# Fitting a nanobody to a glyoxalase surface

How can a binder cover exposed hydrophobic side chains without leaving the polar groups between them stranded? This site on a glyoxalase posed that problem, with tyrosines, valines and a methionine lying among charged residues and backbone groups that need hydrogen bonds. The binder was a nanobody, which reached the site mainly through its three complementarity-determining regions (CDRs).

Target sequence: MTDVSLITYTVTDLAAAKRFFGELIGAEPYADMPGYVGYRSGEIEIGLVPNAAKSEPDALPYWTVRDIAASVHALVDAGGTIVQEIRDVGYGLLVASVQDPNGAIVGLRQPPG

Starting nanobody: QVQLQESGGGLVQPGGSLRLSCAASGLTFGIYLESWYRQAPGKERELVATTLNIPSLIQYADSVKGRFTISRDNAKNTVSLQMNSLKPEDTAVYYCNLAVFPGGSESEYWGQGTQVTVSS

Modelled complex:
Amino acid sequence: MTDVSLITYTVTDLAAAKRFFGELIGAEPYADMPGYVGYRSGEIEIGLVPNAAKSEPDALPYWTVRDIAASVHALVDAGGTIVQEIRDVGYGLLVASVQDPNGAIVGLRQPPG
Amino acid sequence: QVQLQESGGGLVQPGGSLRLSCAASGLTFGIYLESWYRQAPGKERELVATTLNIPSLIQYADSVKGRFTISRDNAKNTVSLQMNSLKPEDTAVYYCNLAVFPGGSESEYWGQGTQVTVSS
């Protein structure tokens, strides 16, 4: 089963983003730390990530998949281009990202085991 | 149960180097915010360095920029803090912190601390 489970927003002003997304989502963050602010919106997590070096904010949806190698292969066969190869980002969590033919980027993540 | 074990503290002369390591066991998955904090006697605990796994991002306290480097060994699931050009002001107990998201409840874990002493 494949579902969008996380959308990350890389932002230059975390305090402003907290006010904006807090209002939009209508809930308190489940995490409110200097390096990450997280909200739950239904079944989806919304992560605010500060990065002062970023010139433009971006949003990246992550799809949770059972078999990230198979998913990447299928997306490439469907015309996608790999942006980030499959990698372990700690504790056995695998991630990748693929760009669609129109330029949109999606993230994939496979939980350990 | 997630457990964090710090190592690498000790006594060092000013200008010296130490490398702290933090190993985690009791795996969970998610967004990991891994940090080093320190607390000097009579002072409040302060953030030293932090790394986020998704997206990959690193931040440092101004007082340690250019001298300390946080890094991660994904094969060993360890987070390290390389501390160079140490000063007496860096003397503190250093704590490893792991915050794991998702879940409805917060999942934050602390190590027991490792002493770093910088003195001539």
């Amino acid at each position: 089963m494949t579902d969008v489970s996380l959308i990350t927003y890389t932002v230059t002003d975390l305090a402003a983003a907290k006010r904006f997304f807090g209002e939009l989502i209508g809930a308190e963050p489940y995490a409110d730390m200097p390096g990450y602010v997280g909200y739950r919106s239904g079944e989806i997590e919304i992560g605010l990530v500060p990065n002062a070096a970023k010139s433009e904010p971006d949003a990246l949806p992550y799809w949770t998949v059972r078999d990230i190698a198979a998913s990447v292969h299928a997306l490439v066969d469907a015309g996608g281009t790999i942006v980030q190869e499959i990698r372990d980002v700690g504790y056995g969590l695998l991630v990748a990202s693929v760009q669609d033919p129109n330029g949109a980027i999606v993230g994939l993540r496979q939980p350990p085991g | 149960q997630v457990q964090l074990q710090e190592s690498g503290g000790g006594l060092v002369q000013p200008g010296g180097s130490l490398r702290l390591s933090c190993a985690a066991s009791g795996l969970t998955f998610g967004i990991y915010l891994e940090s080093w904090y320190r607390q000097a006697p009579g002072k409040e605990r302060e953030l030293v360095a932090t790394t986020l796994n998704i997206p990959s991002l690193i931040q440092y306290a101004d007082s340690v920029k250019g001298r300390f480097t946080i890094s991660r060994d994904n094969a060993k699931n360890t987070v390290s803090l390389q501390m160079n050009s140490l000063k007496p002001e860096d003397t503190a107990v250093y704590y490893c912190n792991l915050a794991v998201f998702p879940g409805g409840s917060e999942s934050e874990y602390w190590g027991q601390g490792t002493q770093v002493t910088v003195s001539s």

All structures and binding outcomes here were computed, and none was measured. Residues are numbered sequentially along each chain, without an antibody numbering scheme. Every mutation was made in the binder, and each design was compared with the parent sequence, the best design up to that point.

## Design 1: Q59Y

The predicted verdict on Q59Y was unchanged binding. In CDR2, Gln59 had rested against the target's Pro50, whereas the tyrosine found no consistent partner. That contact therefore seemed dispensable, and the parent sequence was kept.

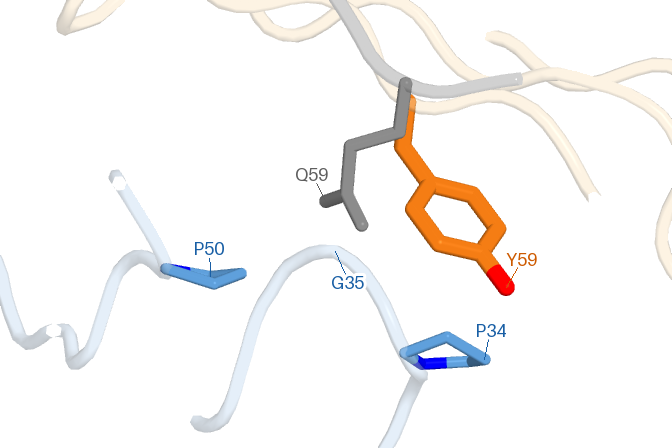
Q59Y near the target's Pro34, Gly35 and Pro50, with the old side chain gray, the new one orange and target residues blue. Dashes in these pictures mark polar contacts in a single prediction; only those that persist from model to model count as bonds in the text.

## Design 2: P102L

P102L appeared beneficial to predicted binding. In CDR3, Pro102 had lain against the target's Glu45, which leucine only grazed. The gains came elsewhere: binder Asn53 formed a hydrogen bond to the backbone of target Val89, and binder Phe101 and Glu106 reached target Met33 and Ala31, respectively. Binder Glu34 and Ala99 lost some packing.

Proline restricts the backbone, so its removal may have let the loop settle differently. This design became the parent sequence.

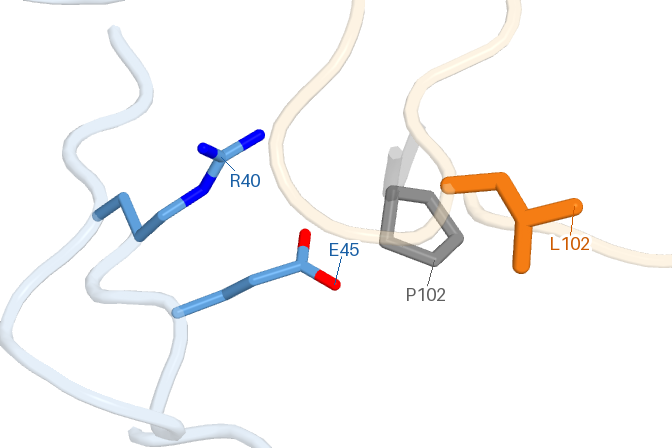
P102L beside the target's Arg40 and Glu45.

## Design 3: L27I

For the binder carrying L27I, the modelled association with the target was on par with that of the parent sequence. Both isomers leaned on the target's Tyr91 from CDR1, suggesting that the ring accepted either hydrophobic shape. Leu27 stayed.

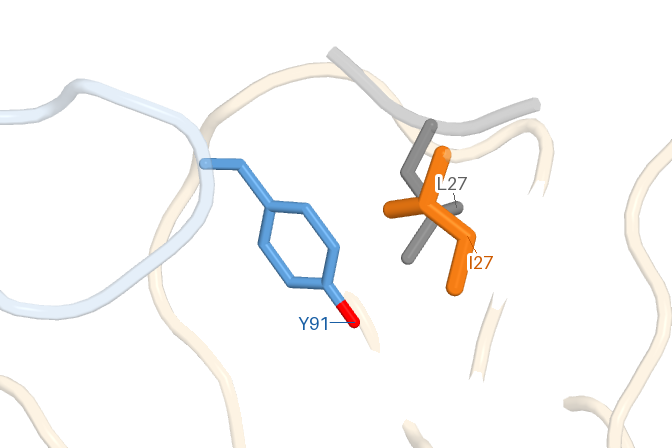
L27I beside the target's Tyr91.

## Design 4: S105Y

With S105Y, the binder's engagement with the target was expected to be preserved. Serine and tyrosine alike only brushed the target's Tyr30 and Arg40 from CDR3, while the binder's framework Asn74 lost its packing against target Val89. The added ring found no real use and was not adopted.

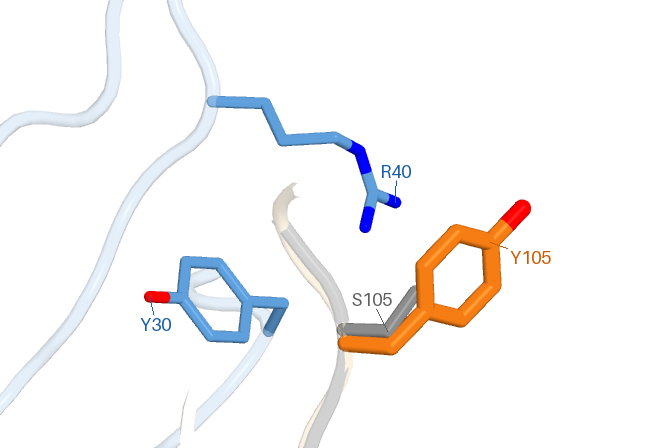
S105Y near the target's Tyr30 and Arg40.

## Design 5: F29V, N53Y and Q59Y

The computed verdict on F29V, N53Y and Q59Y together was greatly reduced binding. The binder could no longer be placed reliably, so its new contacts were unknown. In the parent sequence, Phe29 of CDR1 had covered the target's Leu93, Pro111 and Pro112, while Asn53 of CDR2 had fitted against target Val89 and bonded to its backbone.

Q59Y had been neutral alone, which cast suspicion on the other two mutations without separating them. All three were discarded.

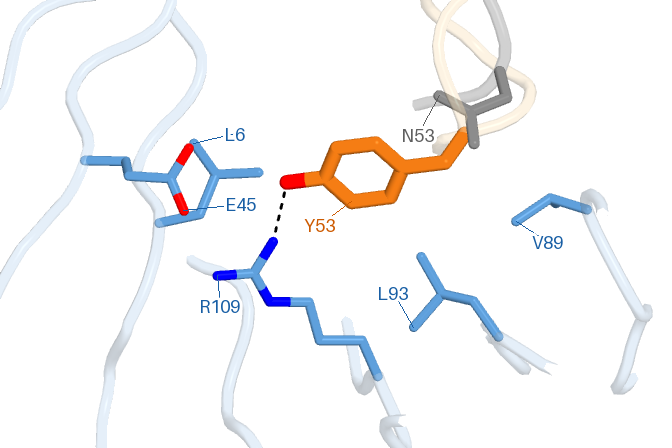
N53Y with the target's Leu6, Glu45, Val89, Leu93 and Arg109.

## Design 6: F29V, L33F and L102R

The combination of F29V, L33F and L102R appeared detrimental to predicted binding. Of the target residues that Phe29 had covered, the smaller valine reached only Pro112. Also in CDR1, Phe33 kept the target's Gly35 but exchanged Met33 for Tyr36. Arg102 scarcely met target Glu45, despite their opposite charges.

The binder's Asn53 also lost its hydrogen bond. Reduced hydrophobic coverage was a plausible cause, though no mutation was isolated, and none was kept.

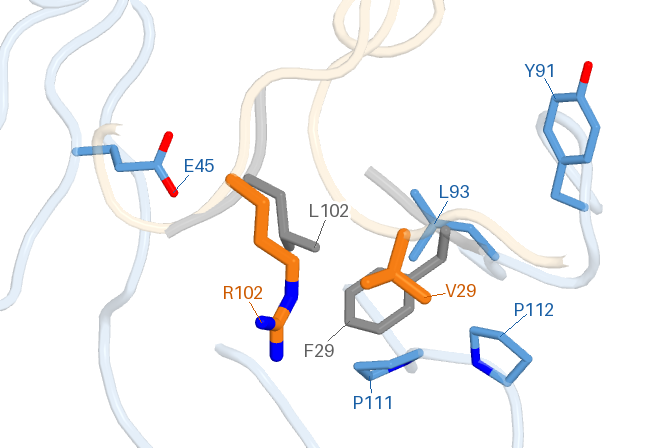
F29V and L102R with the target's Glu45, Tyr91, Leu93, Pro111 and Pro112.

## Design 7: N53M

For the binder carrying N53M, the modelled association was strongly disfavored relative to the parent sequence. No dependable binding geometry emerged. Methionine is longer than asparagine and has no amide to bond with the backbone of the target's Val89, so size, polarity or both may have mattered. Tyrosine at this position could likewise have contributed to the result of Design 5. Asn53 remained.

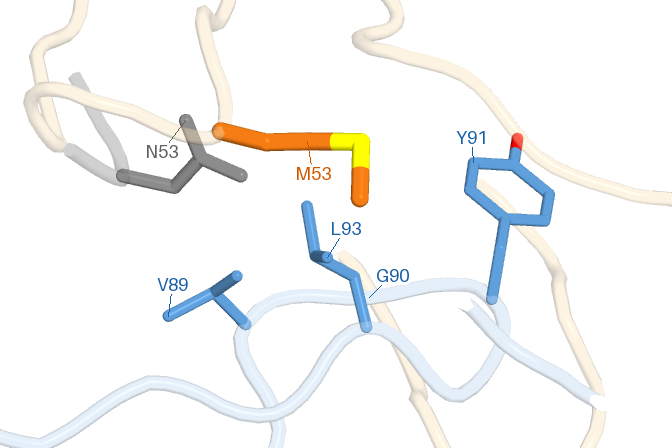
N53M near the target's Val89, Gly90, Tyr91 and Leu93.

## Design 8: L33R

With L33R, engagement with the target was predicted to be severely impaired. The binder's Leu33 had sat against the target's Met33 and Gly35, and the arginine variant could not be positioned with any certainty. Burying a long, charged side chain on that nonpolar patch would probably cost hydration without supplying a counter-charge. Leucine was retained.

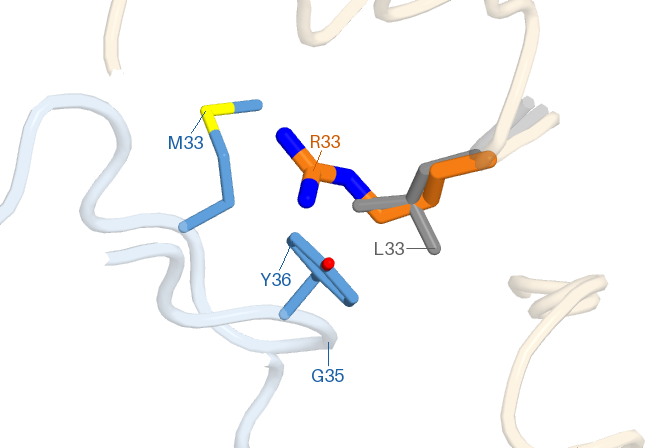
L33R laid onto the parent's pose, beside the target's Met33, Gly35 and Tyr36.

## Design 9: G30H

The predicted verdict on G30H was reduced binding. In CDR1, Gly30 had just skimmed the target's Leu93, and histidine added only glancing contact with Arg109 and Pro111. Meanwhile, binder Phe29 slipped off target Leu93 and Pro111, and binder Asn53 lost its hydrogen bond, although binder Ala99 regained target Met33. A side chain here may have disturbed the loop that positioned Phe29, and glycine stayed.

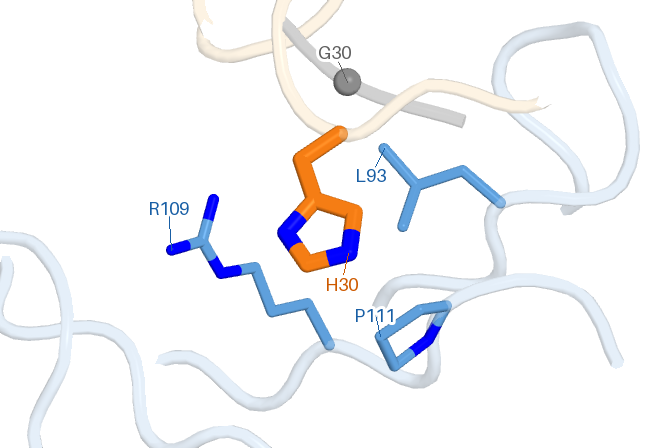
G30H near the target's Leu93, Arg109 and Pro111.

## Design 10: G104E and E106D

G104E with E106D appeared detrimental to computed binding. In CDR3, the backbone of Gly104 had hydrogen-bonded to the target's Arg40 and Glu45, but glutamate kept only a faint contact with Arg40. The shorter Asp106 left target Ala31 and merely brushed Tyr30. Contacts with target Val89 and Leu93 were lost as well.

Glycine may have allowed a backbone shape that glutamate could not easily adopt, though the two mutations were not tested separately. Neither was carried forward.

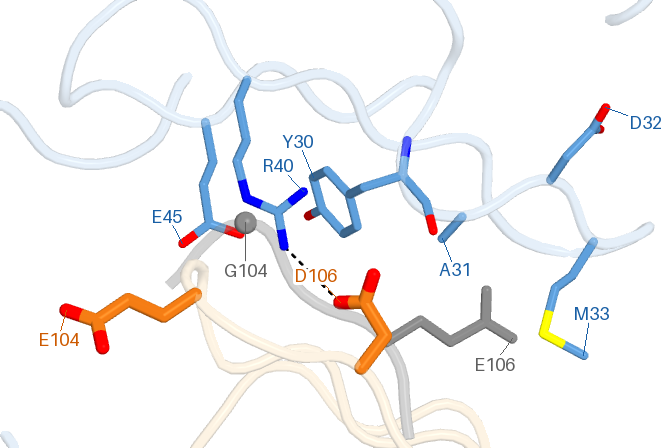
G104E and E106D with the target's Tyr30, Ala31, Met33, Arg40 and Glu45.

## Design 11: P55L and S56D

For the binder carrying P55L and S56D, the predicted association was favored over that of the parent sequence. Their own partners in the target did not change: Leu55 lay on Thr8 and Val49, as proline had, and Asp56 hardly touched Arg87, like serine.

Their CDR2 neighbors did shift. The backbones of Asn53 and Ile54 gained hydrogen bonds to target Arg87 and Tyr62, respectively, while Ile54 gave up packing on target Val89, Leu93 and Val95. The loop seemed to have been reseated, though neither mutation could be credited alone. Both entered the parent sequence.

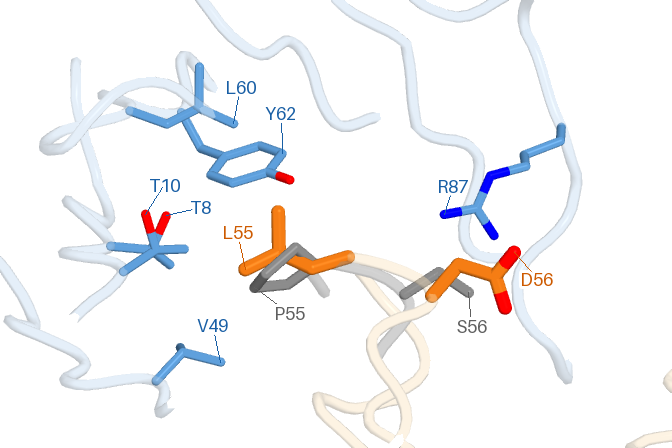
P55L and S56D with the target's Thr8, Val49, Tyr62 and Arg87.

## Design 12: N53G

With N53G, the binder's engagement was expected to be impaired. Glycine kept the backbone hydrogen bond to the target's Arg87 but had no side chain to lay against Val89, and new contacts elsewhere did not compensate. Together with the larger replacements, this suggested that asparagine offered a suitable size and polarity. The parent sequence stood.

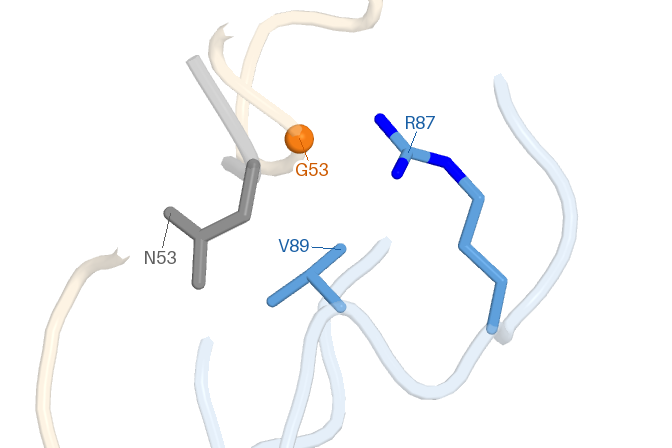
N53G beside the target's Arg87 and Val89.

## Design 13: L57A

The computed verdict on L57A was improved binding. In CDR2, Leu57 had pressed on the target's Val49 and Asn51, whereas alanine sat against Ala52. Binder Asp56 now lay on target Ala53 and formed a backbone-to-backbone hydrogen bond with it, and binder Leu55 reached target Glu56.

Some packing by binder Phe29, Ile54 and Gln59 disappeared. Even so, trimming the side chain seemed to let the two backbones approach each other, and Ala57 joined the parent sequence.

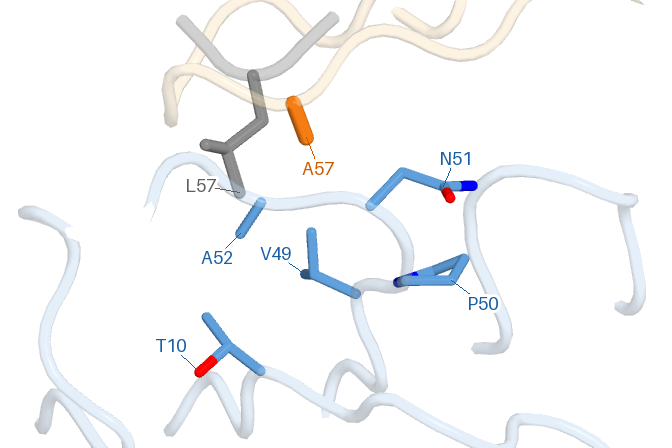
L57A with the target's Val49, Pro50, Asn51 and Ala52.

## Design 14: T50S, D56A and F101G

T50S, D56A and F101G together appeared highly detrimental to predicted binding. In CDR2, Ser50 lost threonine's marginal contact with the target's Gly35, and Ala56 lost the backbone hydrogen bonds to target Ala53 and Glu56. In CDR3, removing the Phe101 ring gave up packing on target Tyr30, Ala31, Met33 and Tyr36, and neighboring Gly103 lost its hydrogen bonds.

The missing ring was a likely contributor, but both loops had suffered and the blame could not be divided. The set was dropped.

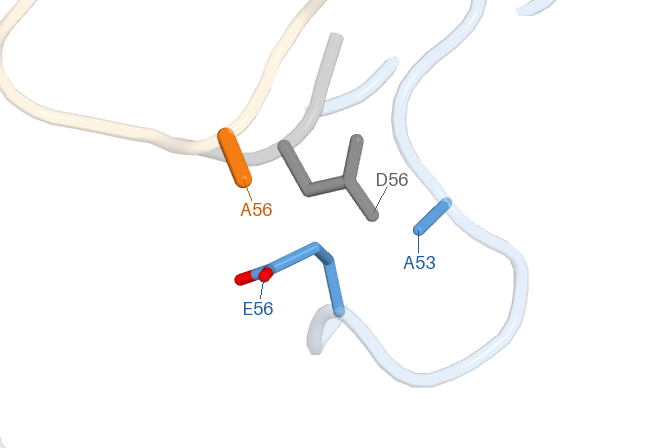
D56A beside the target's Ala53 and Glu56.

## Design 15: A57T

For the binder carrying A57T, the modelled association was disfavored relative to the parent sequence. Threonine returned to the target's Val49 and Asn51, the partners leucine had used, and binder Ile58 lost its backbone pairing with Asn51. Both larger residues had thus fared worse than alanine, consistent with bulk holding the backbones apart. Ala57 stayed.

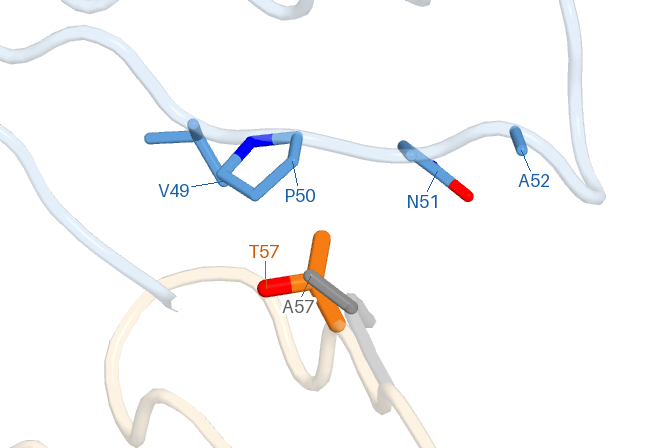
A57T with the target's Val49, Pro50, Asn51 and Ala52.

## Design 16: I58T

With I58T, engagement was predicted to be preserved. Threonine kept this CDR2 position's hydrogen bond with the target's Asn51, and binder Asn74 gained contact with target Asp88. The bond ran between backbones, which probably explained why either side chain served. The parent sequence kept Ile58.

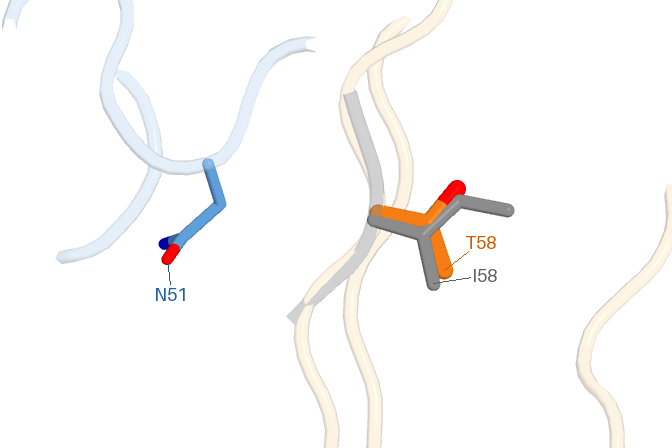
I58T beside the target's Asn51.

## Design 17: G30Q, Y32R and D56T

The predicted verdict on G30Q, Y32R and D56T was reduced binding. Gln30, like glycine, only skimmed the target's Leu93. In CDR1, Arg32 kept tyrosine's contact with target Tyr91 and added a hydrogen bond to the backbone of Val89. Thr56 preserved the backbone bonds but no longer rested on target Glu56.

Elsewhere, binder Asn53 came away from target Val89, and binder Gly103 lost its bond to target Glu45. Those losses may have outweighed the new bond, but no single cause stood out. None of the mutations was kept.

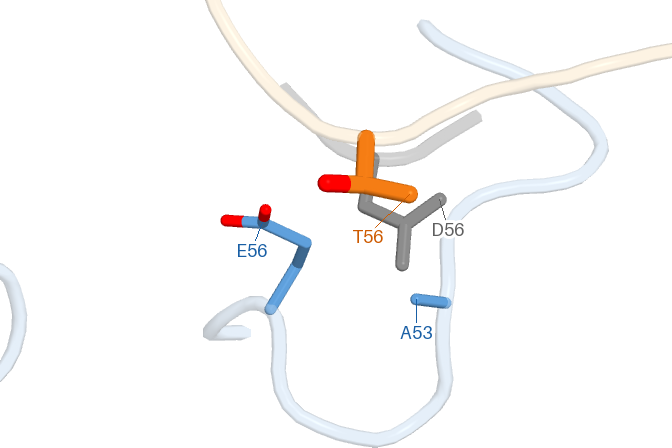
D56T beside the target's Ala53 and Glu56.

## Design 18: I31T, Y32I and E106A

I31T, Y32I and E106A together appeared beneficial to computed binding. In CDR1, Thr31 kept the target's Tyr36 while releasing Leu6, and Ile32 took over tyrosine's contact with target Tyr91. In CDR3, Ala106 lay against target Tyr30 in place of Ala31. Binder Ile54 regained packing on target Tyr62, and framework Asn77 bonded to the backbone of target Tyr91.

Smaller side chains may have allowed a closer fit, though their individual effects were unresolved. All three were adopted.

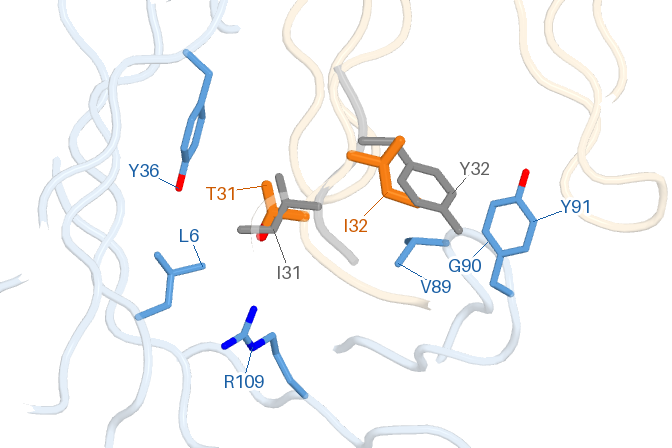
I31T and Y32I with the target's Leu6, Tyr36, Val89, Gly90, Tyr91 and Arg109.

## What the predictions favored

Design 18 was the best overall, with a confidently modelled interface and far better predicted binding than the starting nanobody. It carried I31T, Y32I, P55L, S56D, L57A, P102L and E106A.

Final nanobody: QVQLQESGGGLVQPGGSLRLSCAASGLTFGTILESWYRQAPGKERELVATTLNILDAIQYADSVKGRFTISRDNAKNTVSLQMNSLKPEDTAVYYCNLAVFLGGSASEYWGQGTQVTVSS

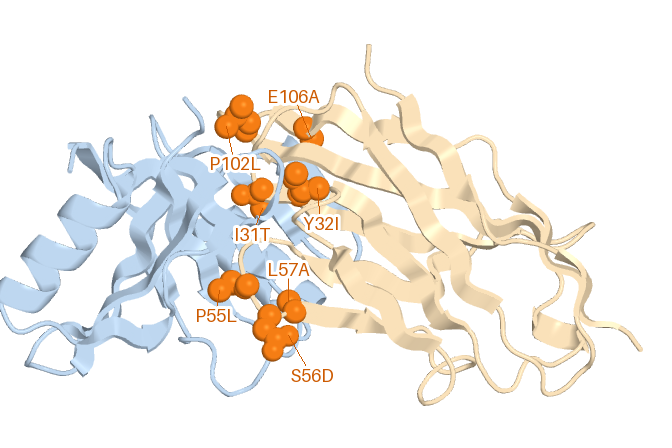
The final complex, with the target pale blue, the binder pale orange and side chains that differ from the start as orange spheres.

The predictions favored hydrophobic cover for the target's nonpolar patches. The binder's Phe101 spanned target Tyr30, Ala31, Met33 and Tyr36, with binder Leu33 alongside on Met33 and Gly35. Binder Phe29 covered target Leu93, Pro111 and Pro112, while binder Leu27 and Ile32 met target Tyr91. Both phenylalanines seemed worth keeping, although each was only replaced alongside other mutations.

They also favored a CDR2 lying close enough to bond through its backbone. That meant a compact amide at binder position 53 against target Val89, a side chain as small as alanine at 57, and backbone bonds from 56 and 58 to target Ala53 and Asn51. Leucine at 55 and aspartate at 56 were favored as a pair.

The changes to avoid in the binder were arginine at 33, enlarging or removing the side chain at 53, and added bulk at 57. Glycine was the safer choice at 30 and, less certainly, at 104. Extra aromatic rings at 59 and 105 brought no predicted gain, and the models generally preferred side chains that left room for the loops to sit close against the target.